# Antibody Fv edits against a DUF59 domain-containing protein

The target is a DUF59 domain-containing protein from a Chloroflexota bacterium: MSEQTVSREDVIAVLEGVLDPELHLDIWNLGLVYEVKPDAGKVDIEMTLTSPMCPYGPQLISETQRSVEEMEKVDEVNIEIVWDPPWSMDMMSEDLKFMLGRG

The starting Fv, with heavy (HC) and light (LC) chains each numbered sequentially, is: VH: QVQLQQSGAELAKPGASVNLSCKASGYTSTPPVDHWVKQRPGQGLEWIGYIEPELNITSYNQQFKDKATLTADKSSSTAYMQLSRLTYEDSSVYYCARDTSGFGARSFEMDVWGTGTTVTVSS VL: DVLMTQIPLSLPVSLGDQASISCRSSQNLVDDKGNIYLEWYLQKPGQSPKLLIYKASNRASGVPDRFSGSGSGTDFTLKISRVEAEDLGVYYCFQGFMGLATFGSGTKLEIK

A model of the two together, with the target as the first chain:
């Protein structure tokens, strides 16, 4: 039986489809998403950017919001943009770090 | 022309909460971003945070993250700030301000300001 | 956090003088496309702040041309070519970018 509500894993799969326009890597594996909290039809997200000065920041955040909002079982998406801790390359997934030779 | 009308002065005891409101009048072609700013007596301006109510996007100054909660009611064009667990240091004038250029402009050109709400925390 | 340092903190002038206010940020306020995230606000006594200059050099609506902003990177200047009585108050530089917004400490422009 399929679940009636959105799972965290379902949201993560959508986030893996959202690419940072400068790095051409997805925001989940880059470690830009700090929290994902689905609750029935509501999804609360904490996310950041590689830099507060990133000129594509607003578009990336808006794309994230809309991509998750378009999920069939999602009625509301709330995004909080956070800057503490600041993002660093250490926050990338272990798989991505391995692919880039950073270990 | 956009105007911001803020709620009236608040007197509260330490440990209480207050809710401040900021009602916008006038039309903009772009959904605006609402900011909140604190000014203690005789002191400078401190940015608290913003809300973009159409996309429900918020961001806070870290110093205010456990103090202020920003919400909005799109149907009434009203932004709200709740200040919780008040202390004497929360006694200030609180301004709402609006960036009518919208979220995608990437700068906070706060081009419309309310007249401020004075909050006094006294035992 | 971005630190915004204003100099001077107090600037006494005679009417008709030129005034110059400096603002320095702890980080570069110019993005890869050349957009500058630096604003100036004026708060006159007993009033709310008002936007004076946006994106470092553009005058907001209704701002007289005796006000000019300049600078790039980390160093910015606001100049008033001929100070008038209505110019008195506290000037704040401000940088705002996606939630790292910070006001400078303020510069009080007052009669000598």
């Amino acid at each position: 039986m399929s679940e009636q509500t959105v799972s965290r894993e379902d949201v993560i799969a959508v986030l893996e489809g959202v690419l940072d326009p400068e790095l051409h890597l997805d925001i989940w594996n880059l470690g830009l998403v700090y929290e994902v909290k689905p609750d029935a039809g509501k999804v609360d997200i904490e996310m950041t950017l590689t830099s507060p000065m990133c000129p594509y920041g607003p578009q990336l955040i808006s794309e994230t919001q809309r991509s998750v909002e378009e999920m069939e079982k999602v009625d509301e998406v709330n995004i909080e943009i956070v800057w503490d801790p600041p993002w660093s390359m250490d926050m990338m997934s272990e798989d991505l770090k391995f692919m880039l030779g950073r270990g | 022309q956009v105007q911001l009308q803020q709620s009236g002065a608040e007197l509260a005891k330490p440990g209480a909460s207050v809710n401040l409101s900021c009602k916008a009048s006038g039309y903009t072609s772009t959904p605006p971003v609402d900011h909140w700013v604190k000014q203690r007596p005789g002191q400078g301006l401190e940015w608290i945070g913003y809300i973009e109510p159409e996309l429900n996007i918020t961001s806070y100054n870290q110093q205010f993250k456990d103090k202020a909660t920003l919400t909005a009611d799109k149907s009434s064009s009203t932004a709200y700030m709740q200040l919780s667990r008040l202390t004497y240091e929360d006694s200030s004038v609180y301004y709402c301000a609006r960036d009518t250029s919208g979220f995608g402009a990437r700068s906070f050109e706060m081009d419309v300001w309310g007249t401020g709400t004075t909050v006094t925390v006294s035992s | 956090d971005v630190l915004m340092t204003q100099i001077p903190l107090s600037l006494p002038v005679s009417l008709g003088d030129q005034a110059s206010i400096s603002c320095r940020s702890s980080q570069n306020l110019v993005d890869d496309k050349g957009n500058i995230y630096l604003e100036w606000y004026l708060q006159k006594p007993g009033q709310s702040p008002k936007l004076l200059i946006y994106k470092a050099s553009n005058r907001a609506s209704g701002v007289p041309d005796r006000f000019s902003g300049s600078g790039s990177g980390t160093d910015f200047t606001l100049k008033i070519s001929r100070v008038e009585a209505e110019d008195l108050g506290v000037y704040y530089c401000f940088q705002g970018f996606m939630g790292l917004a910070t006001f400078g400490s303020g510069t009080k422009l007052e009669i000598k």

All structures and binding effects here are computed, not measured.

## Leucine in place of HC Arg106

The variant with leucine in place of HC Arg106 is predicted to bind far more strongly than the starting design. In CDR-H3, arginine rests against target Pro55, whereas leucine also reaches Pro58. An uncharged, branched side chain probably suits these nonpolar rings better. This candidate becomes the parent.

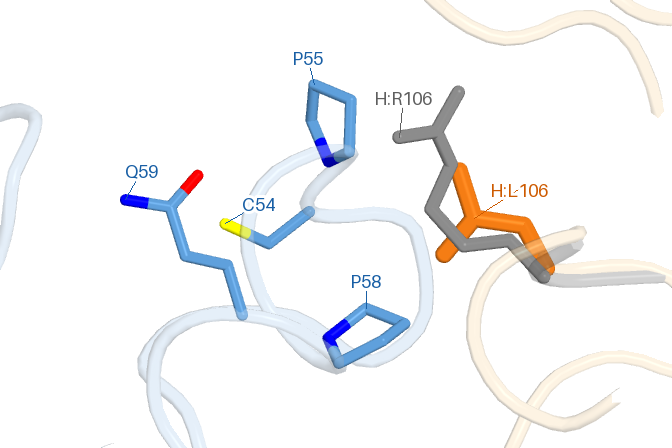
Leucine (orange) in place of HC Arg106 (gray), with target residues including Pro55 and Pro58 in blue. In every panel, a dashed line is a polar contact in that particular model; a bond that most other predictions lack is treated as absent in the text.

## Tryptophan in place of HC Thr58, proline in place of LC Leu100

With tryptophan at HC 58 and proline at LC 100, the modelled interaction is severely undermined. In the parent, HC Thr58 (CDR-H2) forms backbone hydrogen bonds with target Ile79 and Ile81, while LC Leu100 (CDR-L3) contacts target Pro52 and Trp83. The candidate cannot be placed reliably, and this pairing does not separate the edits' effects.

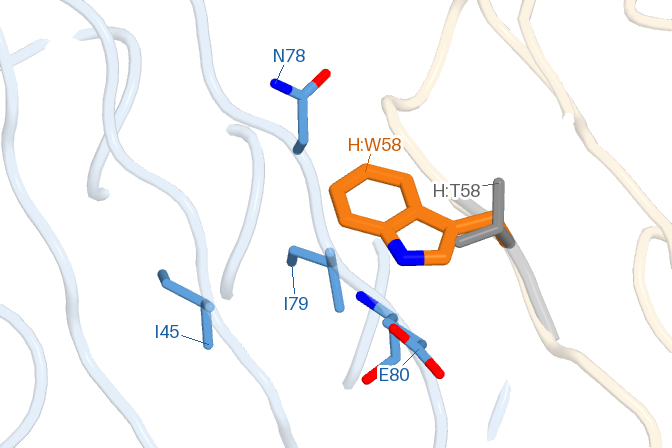
Tryptophan in place of HC Thr58, overlaid on the parent's pose near target Asn78, Ile79 and Glu80.

## Tryptophan in place of HC Thr58, phenylalanine in place of HC Gly104

Tryptophan at HC 58 with phenylalanine at HC 104 is expected to render the binder far less potent than the parent. HC Gly104, in CDR-H3, only grazes target Pro58. Both edits add bulk, but no dependable binding geometry emerges to explain the loss.

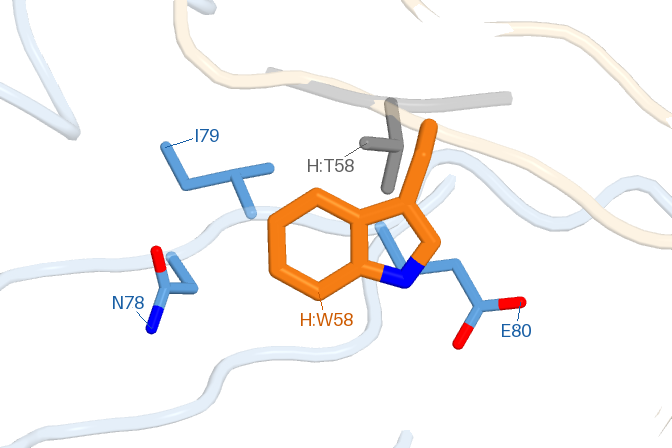
Tryptophan in place of HC Thr58, beside target Asn78, Ile79 and Glu80.

## Proline in place of LC Leu100

According to the structural model, proline at LC 100 alone sharply decreases binding. The candidate's placement is uncertain. Proline may forfeit leucine's packing against target Pro52 and Trp83, or its constrained backbone may distort CDR-L3.

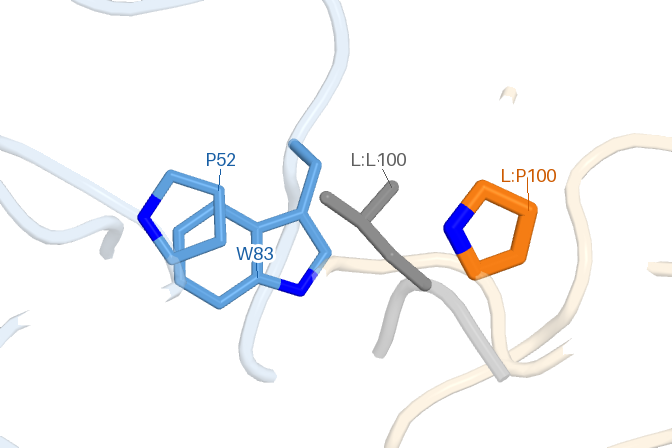
Proline in place of LC Leu100, overlaid on the parent's pose near target Pro52 and Trp83.

## Alanines in place of LC Leu29 and LC Phe97

Much tighter binding is computed for alanines at LC 29 and LC 97. Either residue at LC 29, in CDR-L1, hardly meets target Met53. In CDR-L3, Ala97 keeps phenylalanine's contact with target Met53 but gives up Pro52, which now forms a backbone hydrogen bond with LC Gly99. Removing the ring may let the loop settle closer.

Elsewhere, HC Ser59 gains a hydrogen bond to target Trp83, LC Met98 trades target Leu49 and Gly57 for Ile61, and HC Phe103 loses target Ile81. Both alanines carry forward into the new parent.

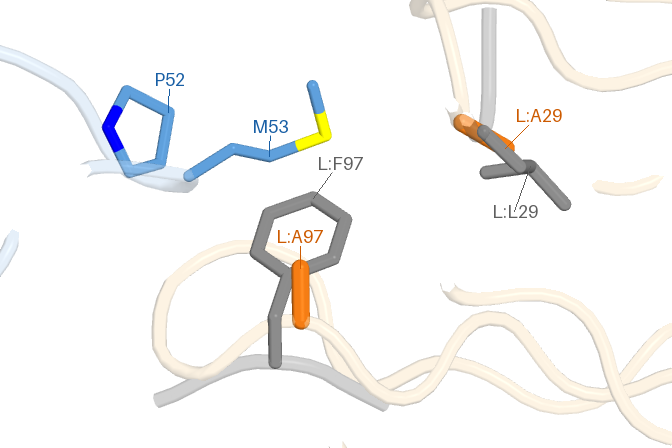
Alanines in place of LC Leu29 and LC Phe97, with target Pro52 and Met53.

## Tyrosine in place of HC Ile57

The HC Tyr57 variant is a far weaker predicted binder than the parent. Isoleucine here, in CDR-H2, nestles against target Ile61 and Ile81. A larger ring with a polar tip plausibly fits that aliphatic patch poorly, though the modelled complex is too uncertain to confirm this.

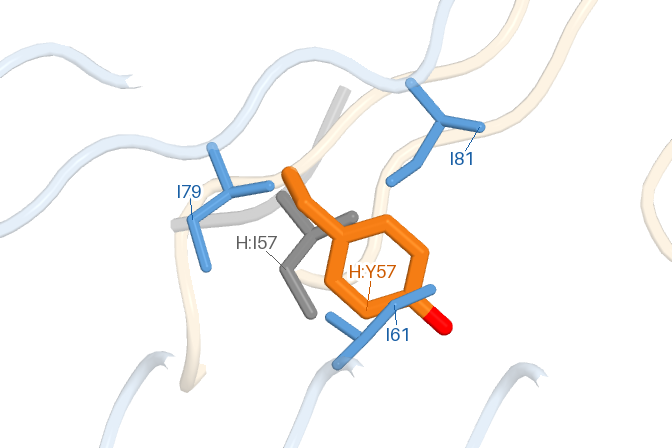
Tyrosine in place of HC Ile57, with target Ile61, Ile79 and Ile81.

## Valine in place of LC Met98

Due to valine at LC 98, the predicted interaction is undermined. Methionine extends from CDR-L3 to target Pro58, Ile61 and Trp83, whereas valine retains only Pro58, probably for lack of reach. LC Asp31 picks up target Pro55, and HC Ser59 stops packing against target Ile81.

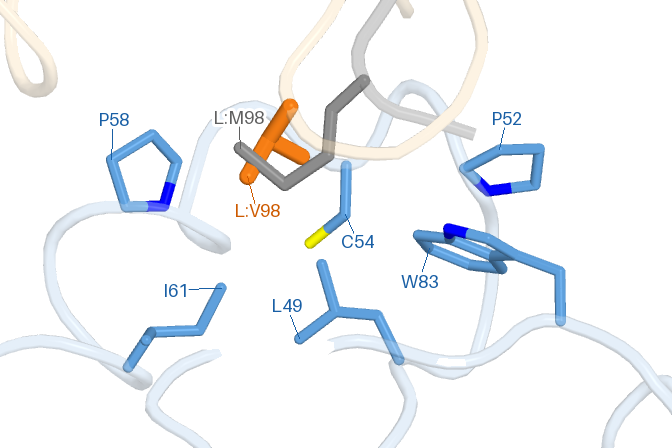
Valine in place of LC Met98, with target Pro58, Ile61 and Trp83.

## Tyrosine in place of HC Leu55, isoleucine in place of LC Val30

Tyrosine at HC 55 with isoleucine at LC 30 is predicted to render the binder less potent than the parent. The tyrosine keeps leucine's contact with target Gln65, and LC 30 stays at the fringe of target Met53. LC Ala97 loses its contact with that methionine, which may contribute, but neither edit can be singled out.

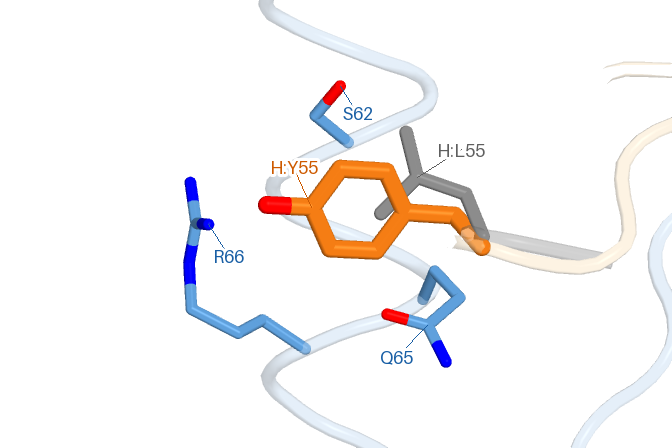
Tyrosine in place of HC Leu55, with target Ser62, Gln65 and Arg66.

## Tyrosine in place of HC Asn56, phenylalanine in place of LC Asp31

In the structural model, tyrosine at HC 56 with phenylalanine at LC 31 greatly decreases binding. HC Asn56 lies against target Asn78 and hydrogen-bonds to the backbone of Val77 and Ile79, while LC Asp31 contacts target Met53. Aromatic bulk could disturb either site, but the candidate has no trustworthy placement to show which.

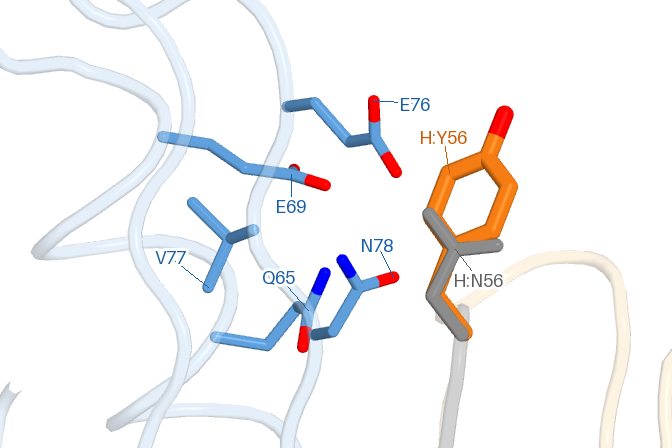
Tyrosine in place of HC Asn56, with target Glu76, Val77 and Asn78.

## Leucine in place of HC Phe103

Essentially unaltered binding is computed for leucine at HC 103. This CDR-H3 position keeps target Pro58 but loses Ile61. New contacts of HC Leu55 with target Ser62 and HC Ile57 with target Ile79 may compensate. The parent retains phenylalanine.

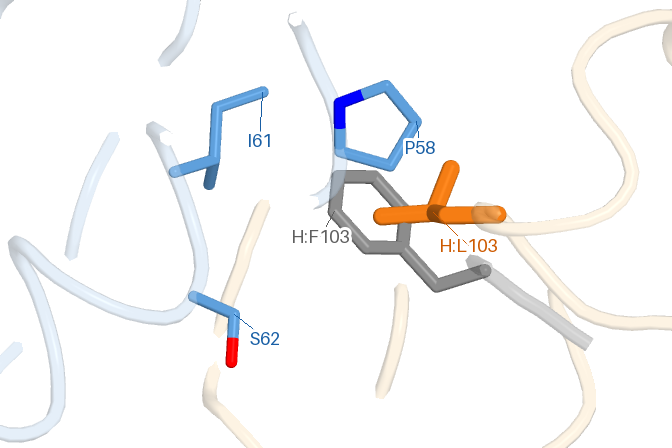
Leucine in place of HC Phe103, with target Pro58, Ile61 and Ser62.

## Leucine in place of LC Ala29

The variant restoring LC Leu29 is predicted to bind about as well as the parent. Its contact with target Met53 stays marginal, although HC Leu55 gains target Ser62. The earlier benefit of the paired alanines therefore appears to come from LC Ala97. The parent keeps LC Ala29.

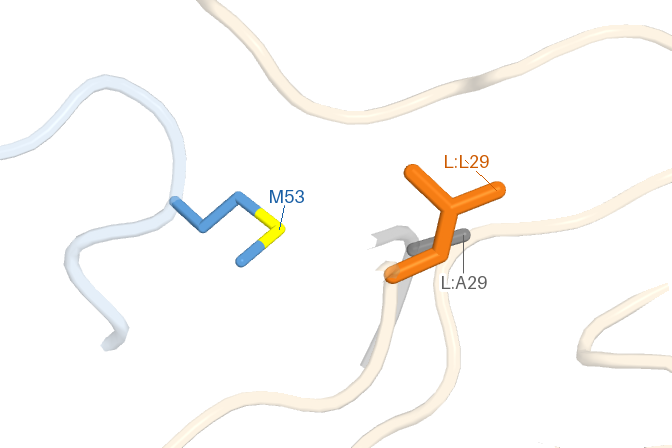
Leucine in place of LC Ala29, near target Met53.

## Tryptophan in place of HC Thr58

Due to tryptophan alone at HC 58, the modelled interaction is reinforced. The backbone hydrogen bonds with target Ile79 and Ile81 persist, and the new residue adds packing against Asn78 and Glu80. LC Asp31 also gains target Pro55. The broad indole probably helps by covering the face of the strand. This candidate becomes the parent, showing that an edit from unfavorable pairs can help in another setting.

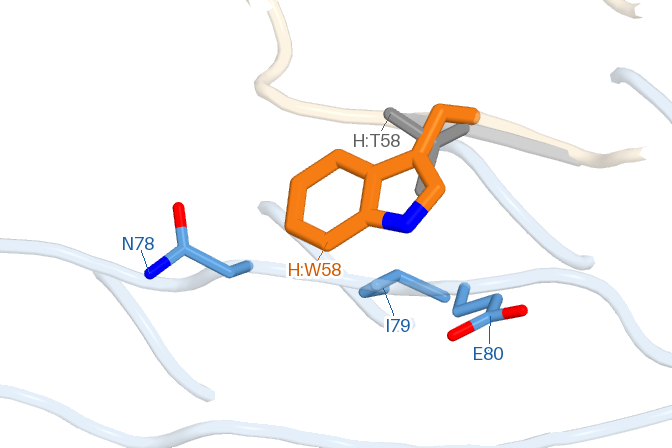
Tryptophan in place of HC Thr58, with target Asn78, Ile79 and Glu80.

## Phenylalanine in place of HC Gly104

Phenylalanine at HC 104 is expected to leave the binder about as potent as the parent. Where glycine skims target Pro58, the ring contacts Pro58, Gln59 and Ser62 without evident benefit, so glycine stays. Combined with HC Trp58, this edit fares badly before the LC alanines are introduced, suggesting that tolerance depends on the surrounding design.

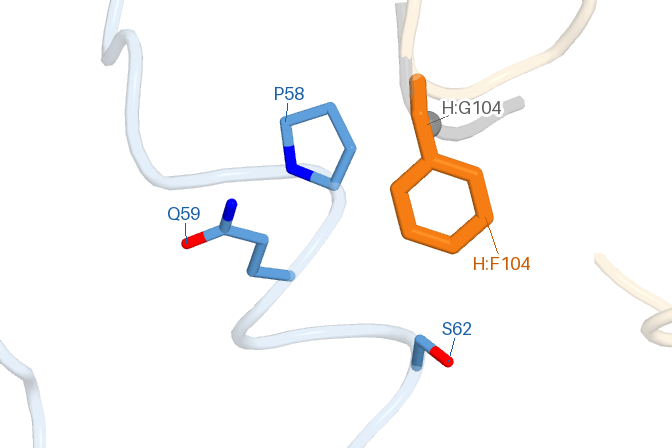
Phenylalanine in place of HC Gly104, with target Pro58, Gln59 and Ser62.

## Tryptophan in place of HC Asn56

According to the model, tryptophan at HC 56 decreases binding. Like asparagine, it contacts target Asn78 and forms a backbone hydrogen bond with Ile79, against which HC Trp58 now also packs. These contacts do not explain the decline.

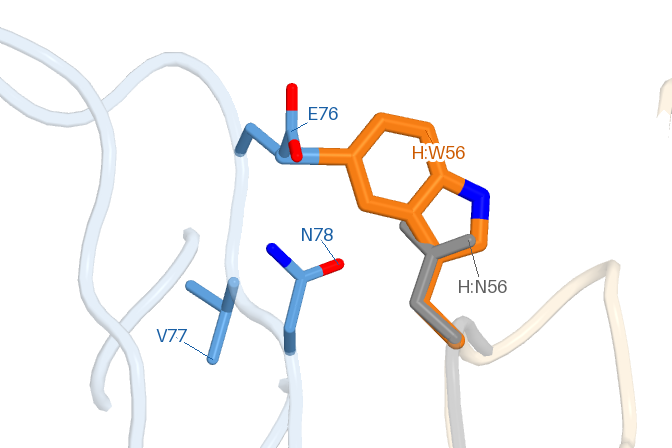
Tryptophan in place of HC Asn56, with target Glu76, Val77 and Asn78.

## Tyrosine in place of HC Trp58, valine in place of HC Phe103

Much weaker binding is computed for tyrosine at HC 58 with valine at HC 103. Tyrosine preserves the backbone bonds and the contact with target Glu80, but packs against Ile79 instead of Asn78. Valine, probably too short, loses target Pro58 and Ile61 and finds no lasting partner. Either edit may contribute.

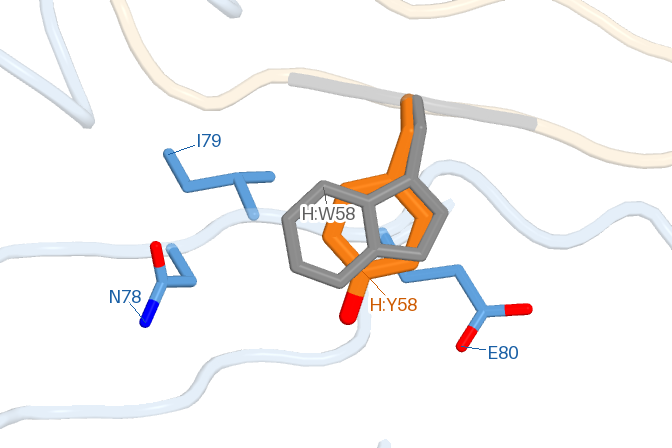
Tyrosine in place of HC Trp58, with target Asn78, Ile79 and Glu80.

## Phenylalanine in place of LC Met98

The LC Phe98 variant is a far weaker predicted binder than the parent. The ring keeps target Pro58 and Ile61 and adds Leu49 and Gly57, but loses Trp83, as valine does. Methionine's length and flexibility may allow a fit that neither a short branch nor a rigid ring reproduces.

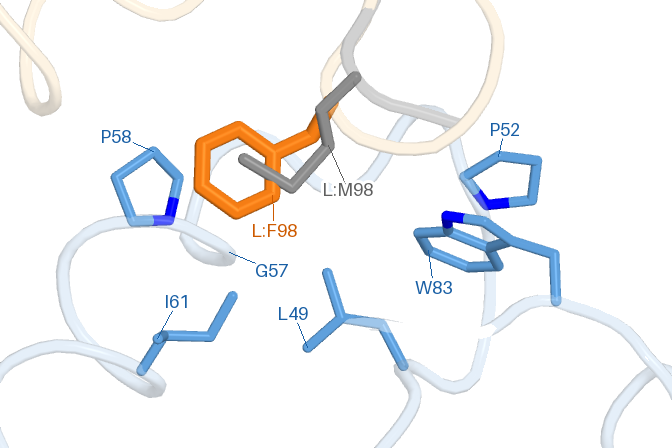
Phenylalanine in place of LC Met98, with target Leu49, Gly57, Pro58, Ile61 and Trp83.

## Lysine in place of LC Asn28

With lysine at LC 28, the predicted interaction is essentially undisturbed. Both side chains merely brush target Met53, so the added charge in CDR-L1 is probably too peripheral to matter. The edit is not retained.

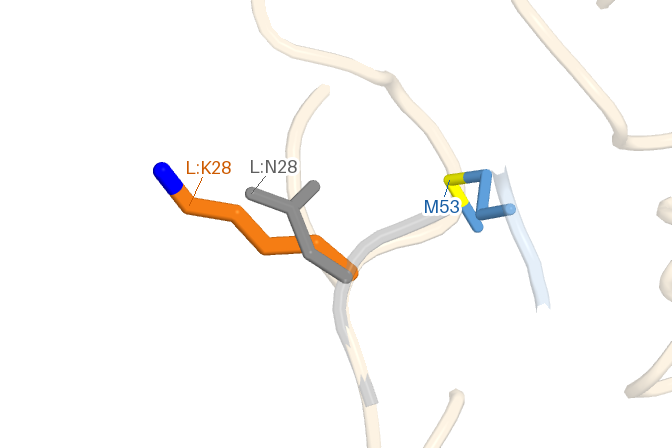
Lysine in place of LC Asn28, near target Met53.

## HC Trp58, HC Leu106, LC Ala29 and LC Ala97 together

The best design carries these four edits, has a confidently modelled interface and is predicted to bind far more strongly than the start: VH: QVQLQQSGAELAKPGASVNLSCKASGYTSTPPVDHWVKQRPGQGLEWIGYIEPELNIWSYNQQFKDKATLTADKSSSTAYMQLSRLTYEDSSVYYCARDTSGFGALSFEMDVWGTGTTVTVSS VL: DVLMTQIPLSLPVSLGDQASISCRSSQNAVDDKGNIYLEWYLQKPGQSPKLLIYKASNRASGVPDRFSGSGSGTDFTLKISRVEAEDLGVYYCFQGAMGLATFGSGTKLEIK

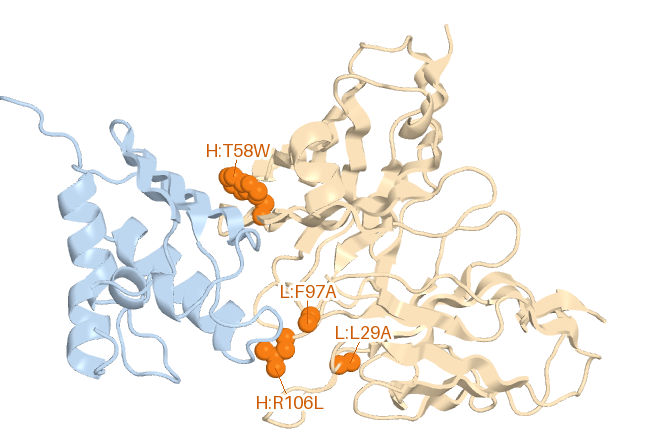
The final complex, with the target pale blue, the binder pale orange and side chains that differ from the start as orange spheres.

The predictions favor a CDR-H2 backbone paired with the target strand at Ile79 and Ile81. Along it, they prefer compact, polar asparagine at HC 56, aliphatic isoleucine at HC 57 and broad tryptophan at HC 58. Framework HC Lys65 adds a salt bridge to target Glu80.

Around target Pro55, Pro58 and Ile61, they favor nonpolar side chains with sufficient reach: leucine at HC 106, phenylalanine or leucine at HC 103, and flexible methionine at LC 98, extending to target Trp83. Beside target Pro52 and Met53, they favor small alanine at LC 97, leucine at LC 100 and a backbone hydrogen bond from LC Gly99.

The predictions disfavor proline at LC 100, valine or phenylalanine at LC 98, tryptophan at HC 56 and tyrosine at HC 57. The larger side chains tried at LC 28, LC 29 and HC 104 bring no computed gain, even where they touch more of the target.